Mutating a nanobody against a bacterial plasmid stabilization protein

The target is a bacterial plasmid stabilization protein: MKVKIDKSFEKDTKKVKDKKLLAKVADVIEQVQSSENNRGIKNLKKLKGSHNCYRIRVGEYRIGIIIEGEMVEFIRFLPRKNVYDQFP

The starting nanobody, numbered sequentially rather than by an antibody scheme: QVQLVESGGGLVQAGGSLRLSCAASGFTISGYVMGWYRQAPGKQRELVAAILFGFFTKYADFVEGRFTISRGNAKNTVYLQMNSLSVEDTAVYYCATSEYVNDVNNPDYWGQGTQVTVSS

Computed backbone of the complex, before any changes:
């Protein structure tokens, strides 16, 4: 799938100092690139109330993404408790 | 218009160092894949290094820890610090960018290039 990164995602990742967690984010980006469709994306869940919005679980954090066809846009990187309030 | 302008090339003796700069205009480098590529005479253009976020970096195997890609978002500029240069590093070095992470091997926009010449 094609991956695009939103400026908000980059801003969220700059708040995180945990290098191990950031390495997991890099692994998720590569995994999504290698996937043919959303079924191949691990730890994926569709978010209710918003069209084409999903999250990927990474430890206590969530990656908020939009999936349109073969394109995946990484929008937010938030603590688990915040993703439903701040994403989209 | 999107524009990438490389600078910092020149003549350097083997074992020396150079720092290349790529100033971007017409877009903000945040969220883009920024990369350095090189083309030696008679060879195909090849990836040297790419960066996204300042922590998601990729280097070609021939770099062998000698080069470091970085970026300054405030200056909208990408850098390549090249250390321990050898004659095999002689090439035109290009800055390029992609909107999609997947397109690092086929960038959307290219700079004009800067010549790096390493003498023995």
């Amino acid at each position: 799938m094609k991956v695009k990164i939103d400026k908000s995602f980059e801003k969220d990742t700059k708040k995180v100092k945990d290098k191990k967690l950031l390495a997991k984010v890099a692994d998720v980006i590569e995994q999504v690139q290698s996937s043919e469709n959303n079924r191949g994306i691990k730890n994926l869940k569709k978010l209710k109330g918003s069209h084409n919005c999903y999250r990927i679980r990474v430890g206590e954090y969530r990656i908020g993404i939009i999936i349109e066809g073969e394109m995946v846009e990484f929008i937010r990187f938030l603590p688990r408790k915040n993703v439903y309030d701040q994403f989209p | 218009q999107v524009q990438l302008v490389e600078s910092g090339g020149g003549l350097v003796q083997a074992g020396g160092s150079l720092r290349l700069s790529c100033a971007a205009s017409g877009f903000t480098i945040s969220g883009y894949v920024m990369g350095w590529y090189r083309q030696a005479p008679g060879k195909q253009r090849e990836l040297v290094a790419a960066i996204l976020f300042g922590f998601f970096t990729k280097y070609a195997d021939f770099v062998e820890g000698r080069f470091t890609i970085s970026r300054g978002n405030a200056k909208n500029t990408v850098y390549l610090q090249m250390n321990s240069l050898s004659v095999e590093d002689t090439a035109v070095y290009y800055c390029a960018t992609s909107e999609y992470v997947n397109d690092v091997n086929n960038p959307d926009y290219w700079g004009q290039g800067t010549q790096v010449t390493v003498s023995s």

All complexes here are modelled, and the binding outcomes are predicted from them rather than measured.

The first design is F53V+Y100E, and the prediction is much worse binding. At the start, the binder's Phe53 in CDR2 rests against target Ile5, Phe9 and Glu10, while its Tyr100 in CDR3 lies along target Lys2 and Lys4. The mutant cannot be placed reliably. Both mutations remove an aromatic ring, and either could be responsible.

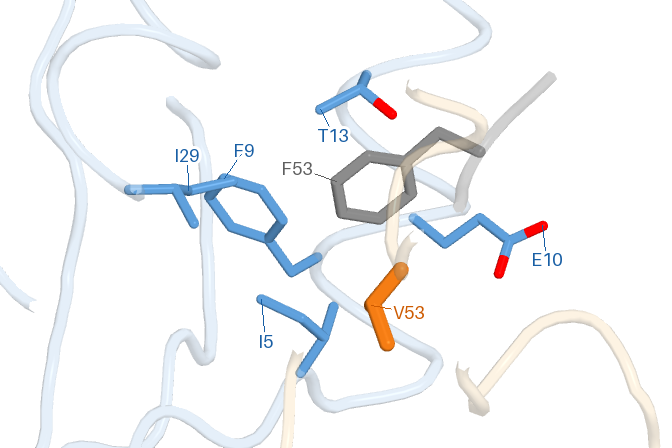
F53V laid onto the earlier pose near target Ile5, Phe9 and Glu10, with the old side chain gray, the new one orange and target residues blue. These views use one predicted model apiece and draw its polar contacts as dashes; the discussion ignores those that don't recur across predictions.

With G31Y+Y100V, the binder ends up with weaker predicted binding than the incumbent, still the starting sequence. Its Gly31 in CDR1 makes a backbone hydrogen bond to target Glu10. Tyrosine might crowd that approach, and valine offers the target lysines less surface, but the mutant's pose is too uncertain to tell.

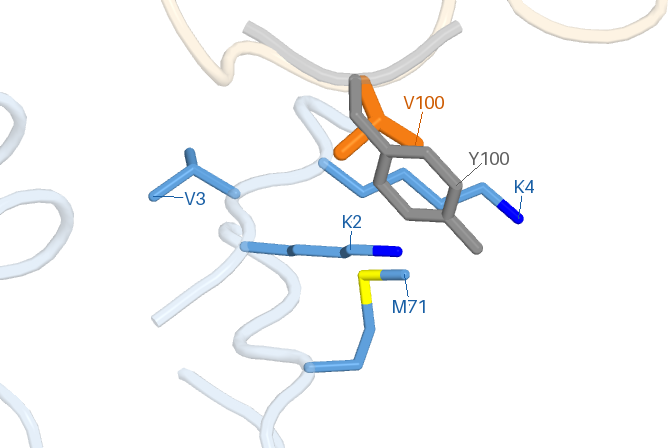
Y100V beside target Lys2, Val3, Lys4 and Met71.

F53V alone sends predicted affinity sharply down. No dependable pose emerges, but this time the loss belongs to one mutation. Short, beta-branched valine probably cannot reach the hydrophobic surface of target Ile5 and Phe9 that phenylalanine covers.

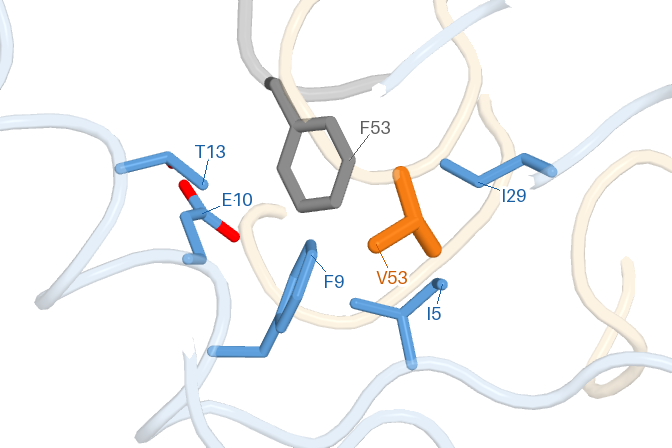
F53V laid onto the earlier pose among target Ile5, Phe9, Glu10, Thr13 and Ile29.

The F53N+N102E pair greatly reduces computed affinity. In the incumbent, Asn102 in CDR3 hydrogen-bonds to the backbone of target Met1 and Val3 and touches target Lys2 and Gln33. A glutamate side chain cannot donate such bonds, and asparagine at 53 brings a polar group to a hydrophobic patch. Both explanations are plausible, though there is no settled pose to check them against.

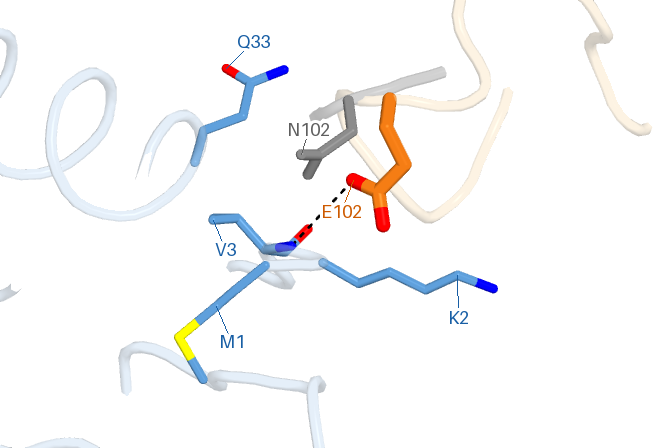
N102E with target Met1, Lys2, Val3 and Gln33.

Relative to the incumbent, Y100T+V101L is predicted to strongly disfavor complex formation. The binder's Val101 in CDR3 pairs its backbone with that of Val3 on a target strand, and contacts target Val3, Ile5 and Gln33. Changing its shape while removing the neighboring ring may upset this pairing, although the mutant's position is unresolved.

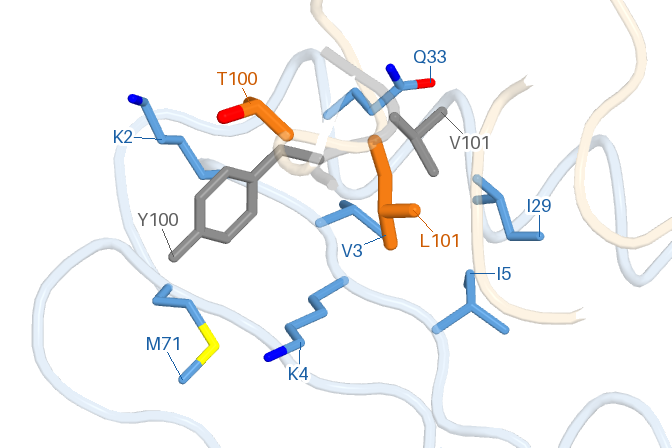
Y100T+V101L laid onto the earlier pose along target Lys2, Val3, Lys4 and Ile5.

Against the incumbent, S30A+G31P loses heavily on predicted binding. The binder's Ser30 in CDR1 only grazes target Lys7 and Glu10, so suspicion falls on proline, which restricts the backbone where glycine bonds to Glu10. The mutations are not separated, however, and the model finds no convincing placement.

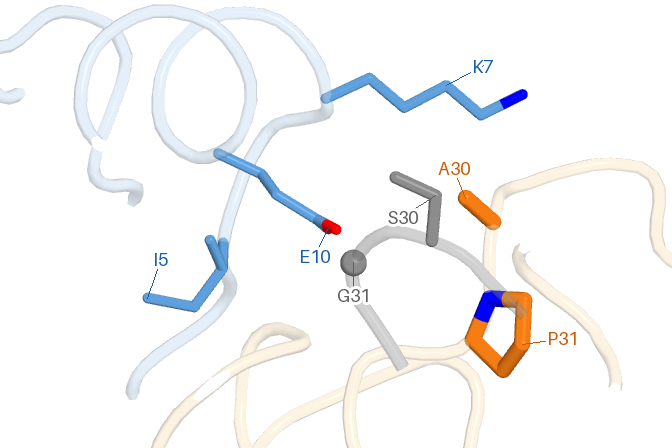
S30A+G31P laid onto the earlier pose near target Ile5, Lys7 and Glu10.

For T28A+N102M, the computed verdict is much worse binding. The binder's Thr28 in CDR1 scarcely reaches target Lys7, so it has little contact to lose. Methionine at 102 cannot reproduce the amide's hydrogen bonds to the target backbone, which seems the likelier cause, though no reliable pose supports it.

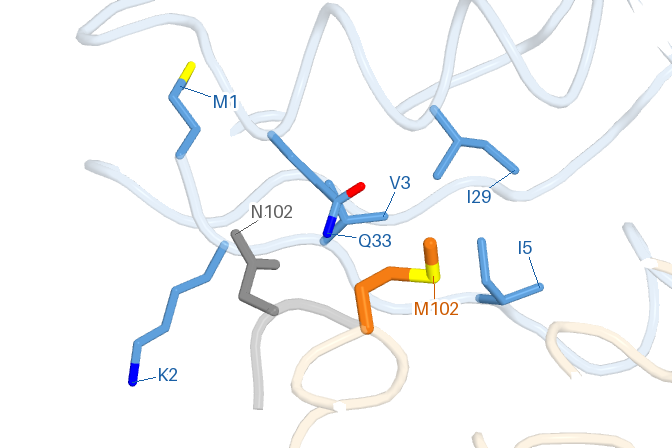
N102M laid onto the earlier pose beside target Met1, Lys2, Val3 and Gln33.

As for F56S+N102G, the nanobody is expected to bind far less well. Its Phe56 in CDR2 sits against Ala26 and Ile29 on a target helix. Serine gives up most of that hydrophobic bulk, and glycine removes the amide at 102. Weakening both loops at once could explain why the complex is poorly defined.

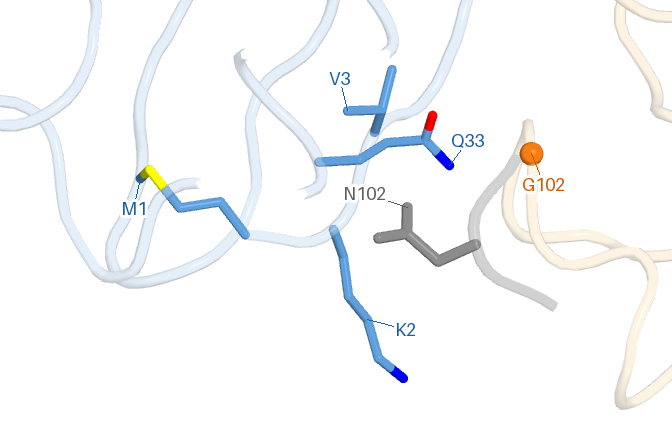
N102G near target Met1, Lys2, Val3 and Gln33.

E99R moves predicted affinity up, and this design becomes the incumbent. The binder's Glu99 in CDR3 forms a salt bridge with target Lys4. Arginine still lies against that lysine, despite the like charge, and adds a hydrogen bond to the backbone of target Ile5 and a salt bridge to target Glu73. These gains apparently outweigh the repulsion and the loss of packing between binder Val101 and target Ile5, and between binder Asn102 and target Gln33.

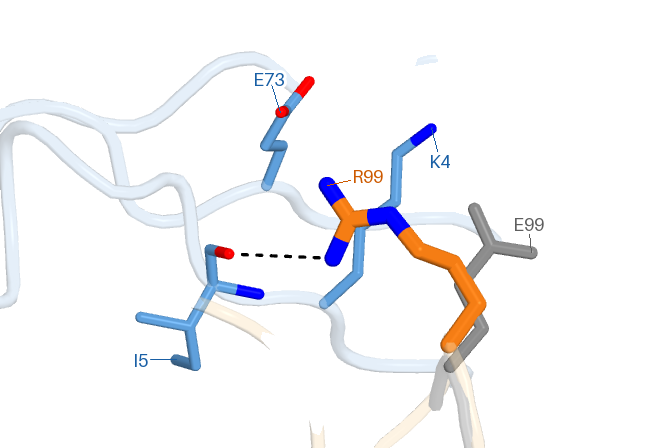
E99R with target Lys4, Ile5 and Glu73.

The G31T+F53L pair enhances modelled affinity and is carried forward with Arg99. The binder's Thr31 trades glycine's backbone hydrogen bond for packing against target Ile5, Lys7 and Glu10. Its Leu53 holds target Ile5, Phe9 and Glu10, though not Ile29, which phenylalanine reaches in the preceding design. Leucine presumably has the reach that valine lacks. Around them, binder Ser30 gains contact with target Glu10 and binder Phe55 with target Ala26, while framework residues Arg71 and Asn73 lose their polar links to Glu10.

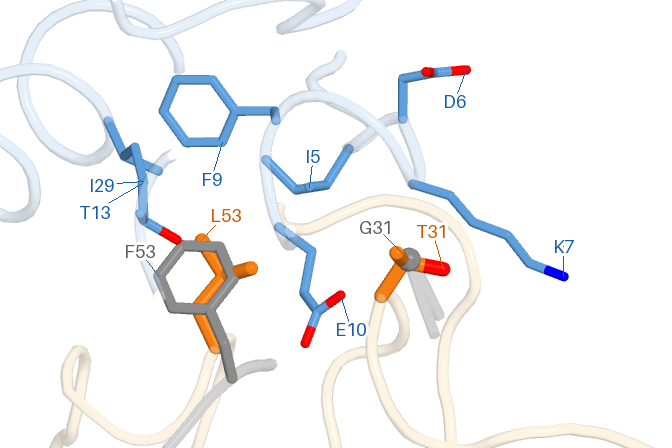
G31T+F53L among target Ile5, Lys7, Phe9, Glu10 and Ile29.

Compared with this incumbent, L53F+R99E strongly disfavors complex formation in the prediction. The restored Phe53 touches the same target residues as leucine, and binder Glu99 recovers its salt bridge to target Lys4 but lacks the bond to the Ile5 backbone. Binder Ser30 and Thr31 both lose their packing against target Glu10. This is simply the starting sequence with G31T, so threonine alone cannot account for the progress.

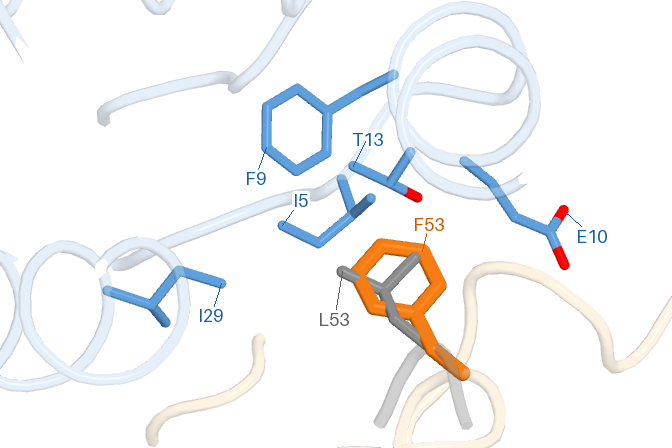
L53F facing target Ile5, Phe9, Glu10, Thr13 and Ile29.

L52M+F55I is predicted to lose to the incumbent by a wide margin. In the binder's CDR2, Leu52 contacts target Ile5, and Phe55 spans the helical target residues Thr13, Leu22, Val25 and Ala26. Methionine meets target Ile29 instead, isoleucine keeps only Leu22, and binder Phe56 shifts from target Ile29 and Glu30 toward Leu22 and Val25. The ring at 55 may be needed to cover so broad a patch, but the mutation at 52 could share the blame.

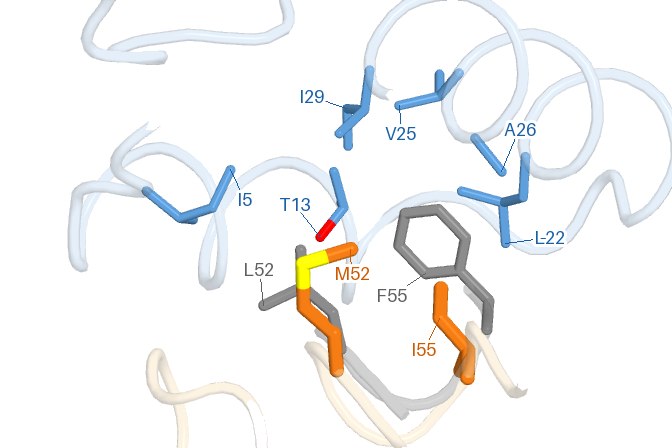
L52M+F55I with target Ile5, Thr13, Leu22, Val25, Ala26 and Ile29.

The call on T31I+V101I is much weaker predicted binding. In the incumbent, Thr31 lies against target Ile5, Lys7 and Glu10, and Val101 against target Val3 and Ile29. Isoleucine may fit either site poorly, and at 31 it removes a hydroxyl near charged residues. Without a trustworthy pose, the contacts do not explain so large a drop.

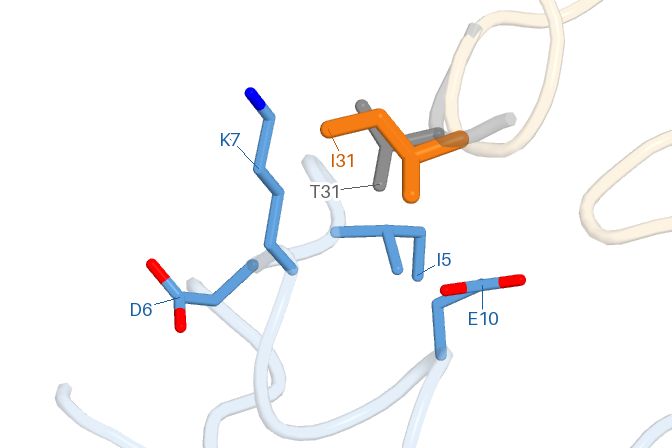
T31I laid onto the earlier pose near target Ile5, Asp6, Lys7 and Glu10.

With S30M+L53F, the binder ends up far behind in computed binding, and its placement is uncertain. Methionine may be too bulky where its Ser30 meets target Glu10. This is also another loss that accompanies a return to phenylalanine at 53, which is consistent with a preference for leucine.

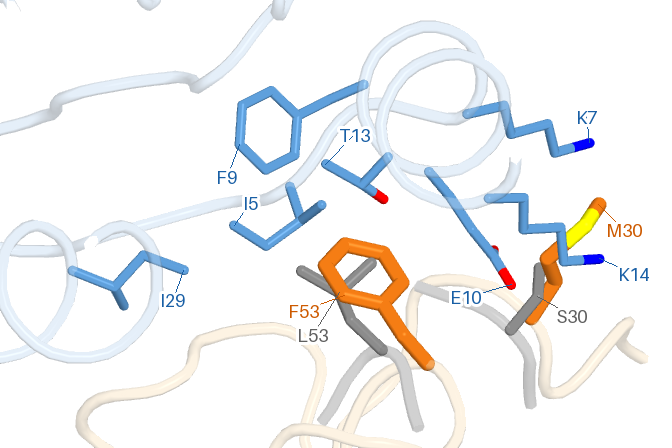
S30M+L53F among target Ile5, Lys7, Phe9, Glu10 and Lys14.

F56Y+Y100V takes predicted affinity steeply down. The incumbent's Phe56 contacts target Ala26, Ile29 and Glu30, where an added hydroxyl might be hard to accommodate. Valine at 100 again removes the ring lying along target Lys2 and Lys4. The modelled complex is unreliable, and the two effects cannot be separated.

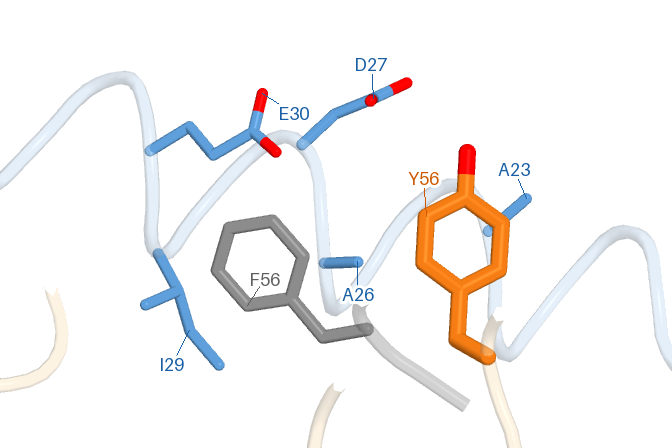
F56Y beside target Ala23, Ala26, Asp27, Ile29 and Glu30.

The T31G+R99E pair is roughly neutral for predicted affinity, so the incumbent keeps Thr31 and Arg99. Binder Gly31 regains its backbone bond to target Glu10, and the salt bridges from binder Glu99 to target Lys4 and from binder Arg71 to target Glu10 return, perhaps offsetting the contacts given up. This design is the starting sequence with only F53L, so leucine appears sufficient for about the whole gain to this point. Its contacts alone do not show why it beats phenylalanine.

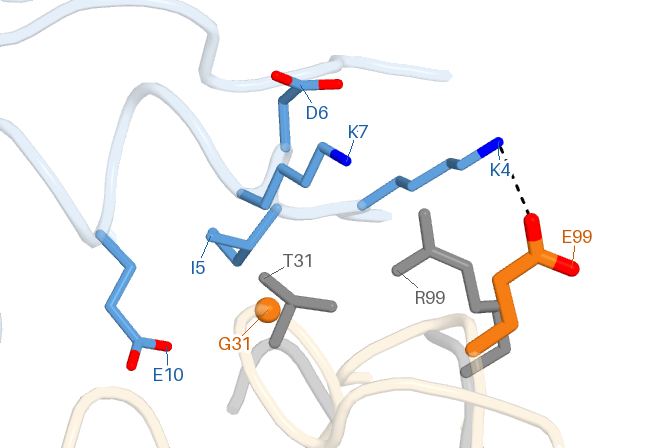
T31G+R99E with target Lys4, Ile5, Asp6, Lys7 and Glu10.

Relative to the incumbent, F56L+V101Y is predicted to favor complex formation, and both mutations are kept. Binder Leu56 preserves the contacts with target Ala26, Ile29 and Glu30. Binder Tyr101 retains the backbone pairing with target Val3 and the packing against Val3 and Ile29, then extends to target Glu30 and Gln33, hydrogen-bonding to Glu30. Next door, binder Asn102 gives up its bonds to the target backbone and uses its own backbone to bond to Gln33. Tyrosine's reach from strand to helix is an attractive explanation, but neither mutation is tested alone.

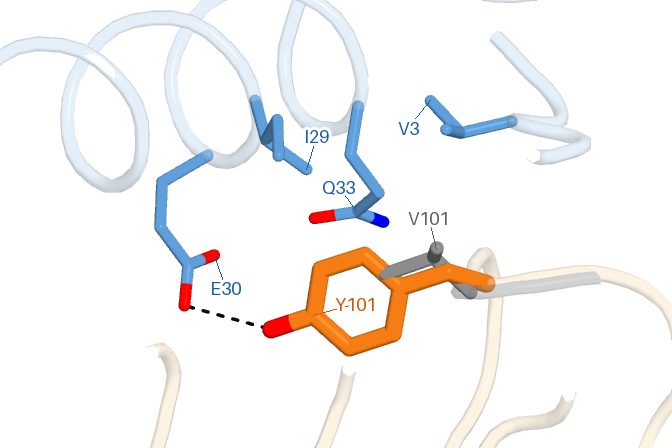
V101Y with target Val3, Ile29, Glu30 and Gln33.

Against the new incumbent, L56I loses badly on modelled binding. Isoleucine keeps target Ala26 and Ile29 but no longer touches Glu30, and binder Asn102 switches from target Gln33 back to the backbone of Met1 and Val3. The two side chains are isomers, so shape is the probable cause: branching close to the backbone may sit poorly against this helix.

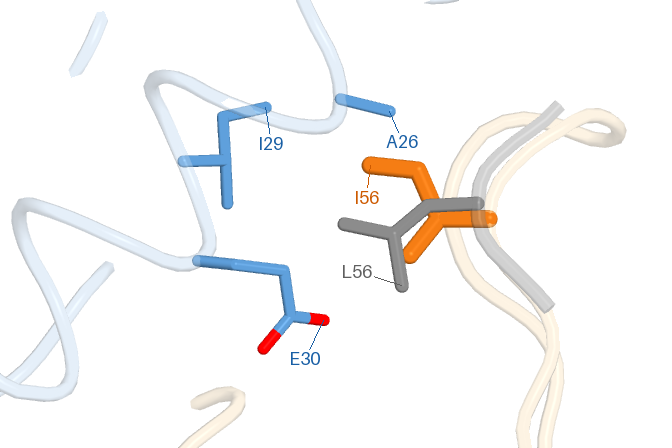
L56I against target Ala26, Ile29 and Glu30.

For Y101H+N102Q, the prediction is much worse binding, with no well-defined pose. Histidine is shorter than the binder's Tyr101 and may miss target Glu30, while glutamine pushes the amide at 102 farther out beside target Lys2. Either could disturb this stretch of CDR3.

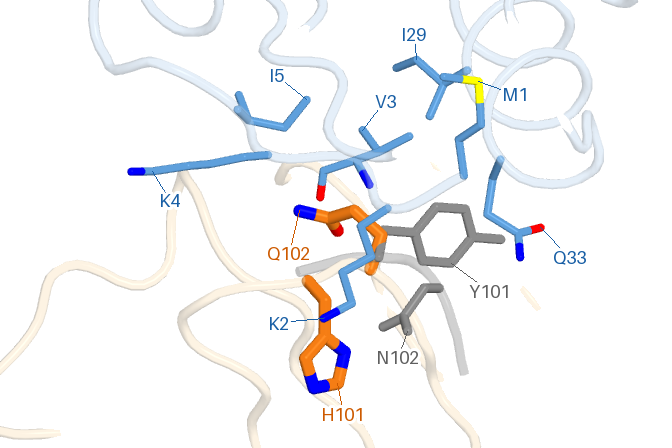
Y101H+N102Q laid onto the earlier pose near target Lys2, Val3, Ile29 and Gln33.

The best design overall is G31T+F53L+F56L+E99R+V101Y, which has a confidently modelled interface and is predicted to bind far better than the start: QVQLVESGGGLVQAGGSLRLSCAASGFTISTYVMGWYRQAPGKQRELVAAILLGFLTKYADFVEGRFTISRGNAKNTVYLQMNSLSVEDTAVYYCATSRYYNDVNNPDYWGQGTQVTVSS

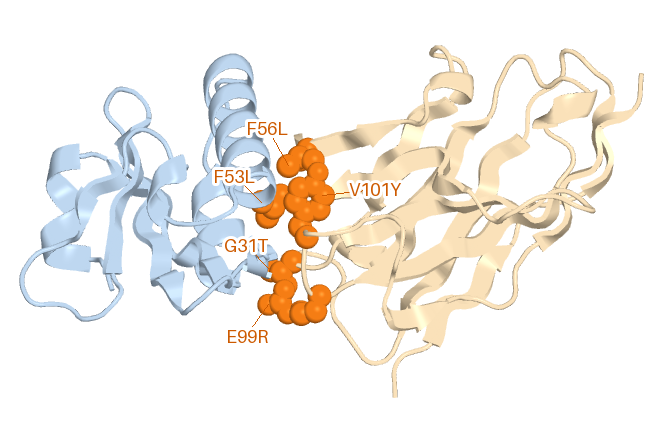
The whole final complex, with the target pale blue, the binder pale orange and side chains that differ from the start as orange spheres.

The predictions favor a binder whose CDR2 is hydrophobic and closely matched in shape to the target. The clearest evidence is for leucine at binder position 53, against target Ile5 and Phe9, where phenylalanine does less well and valine far worse. At 56, facing target Ala26, Ile29 and Glu30, leucine or phenylalanine serves. Binder Leu52 and the broad ring of Phe55 are worth keeping, although they are only tested together.

In CDR3, the models favor backbone pairing between position 101 and target Val3, with a tyrosine there that reaches target Glu30. On either side, binder Tyr100 finishes against target Lys4 and Met71, and binder Asn102 against target Lys2 and Gln33. Every design replacing either one loses, though always alongside another mutation. There is more latitude at binder positions 31 and 99: with Leu53 in place, threonine with arginine does about as well as glycine with glutamate.

The predictions argue most directly against the beta-branched residues valine at 53 and isoleucine at 56. More tentatively, they discourage small polar residues at those positions, bulky residues at 30 and 31, and proline at 31, where CDR1 approaches target Glu10.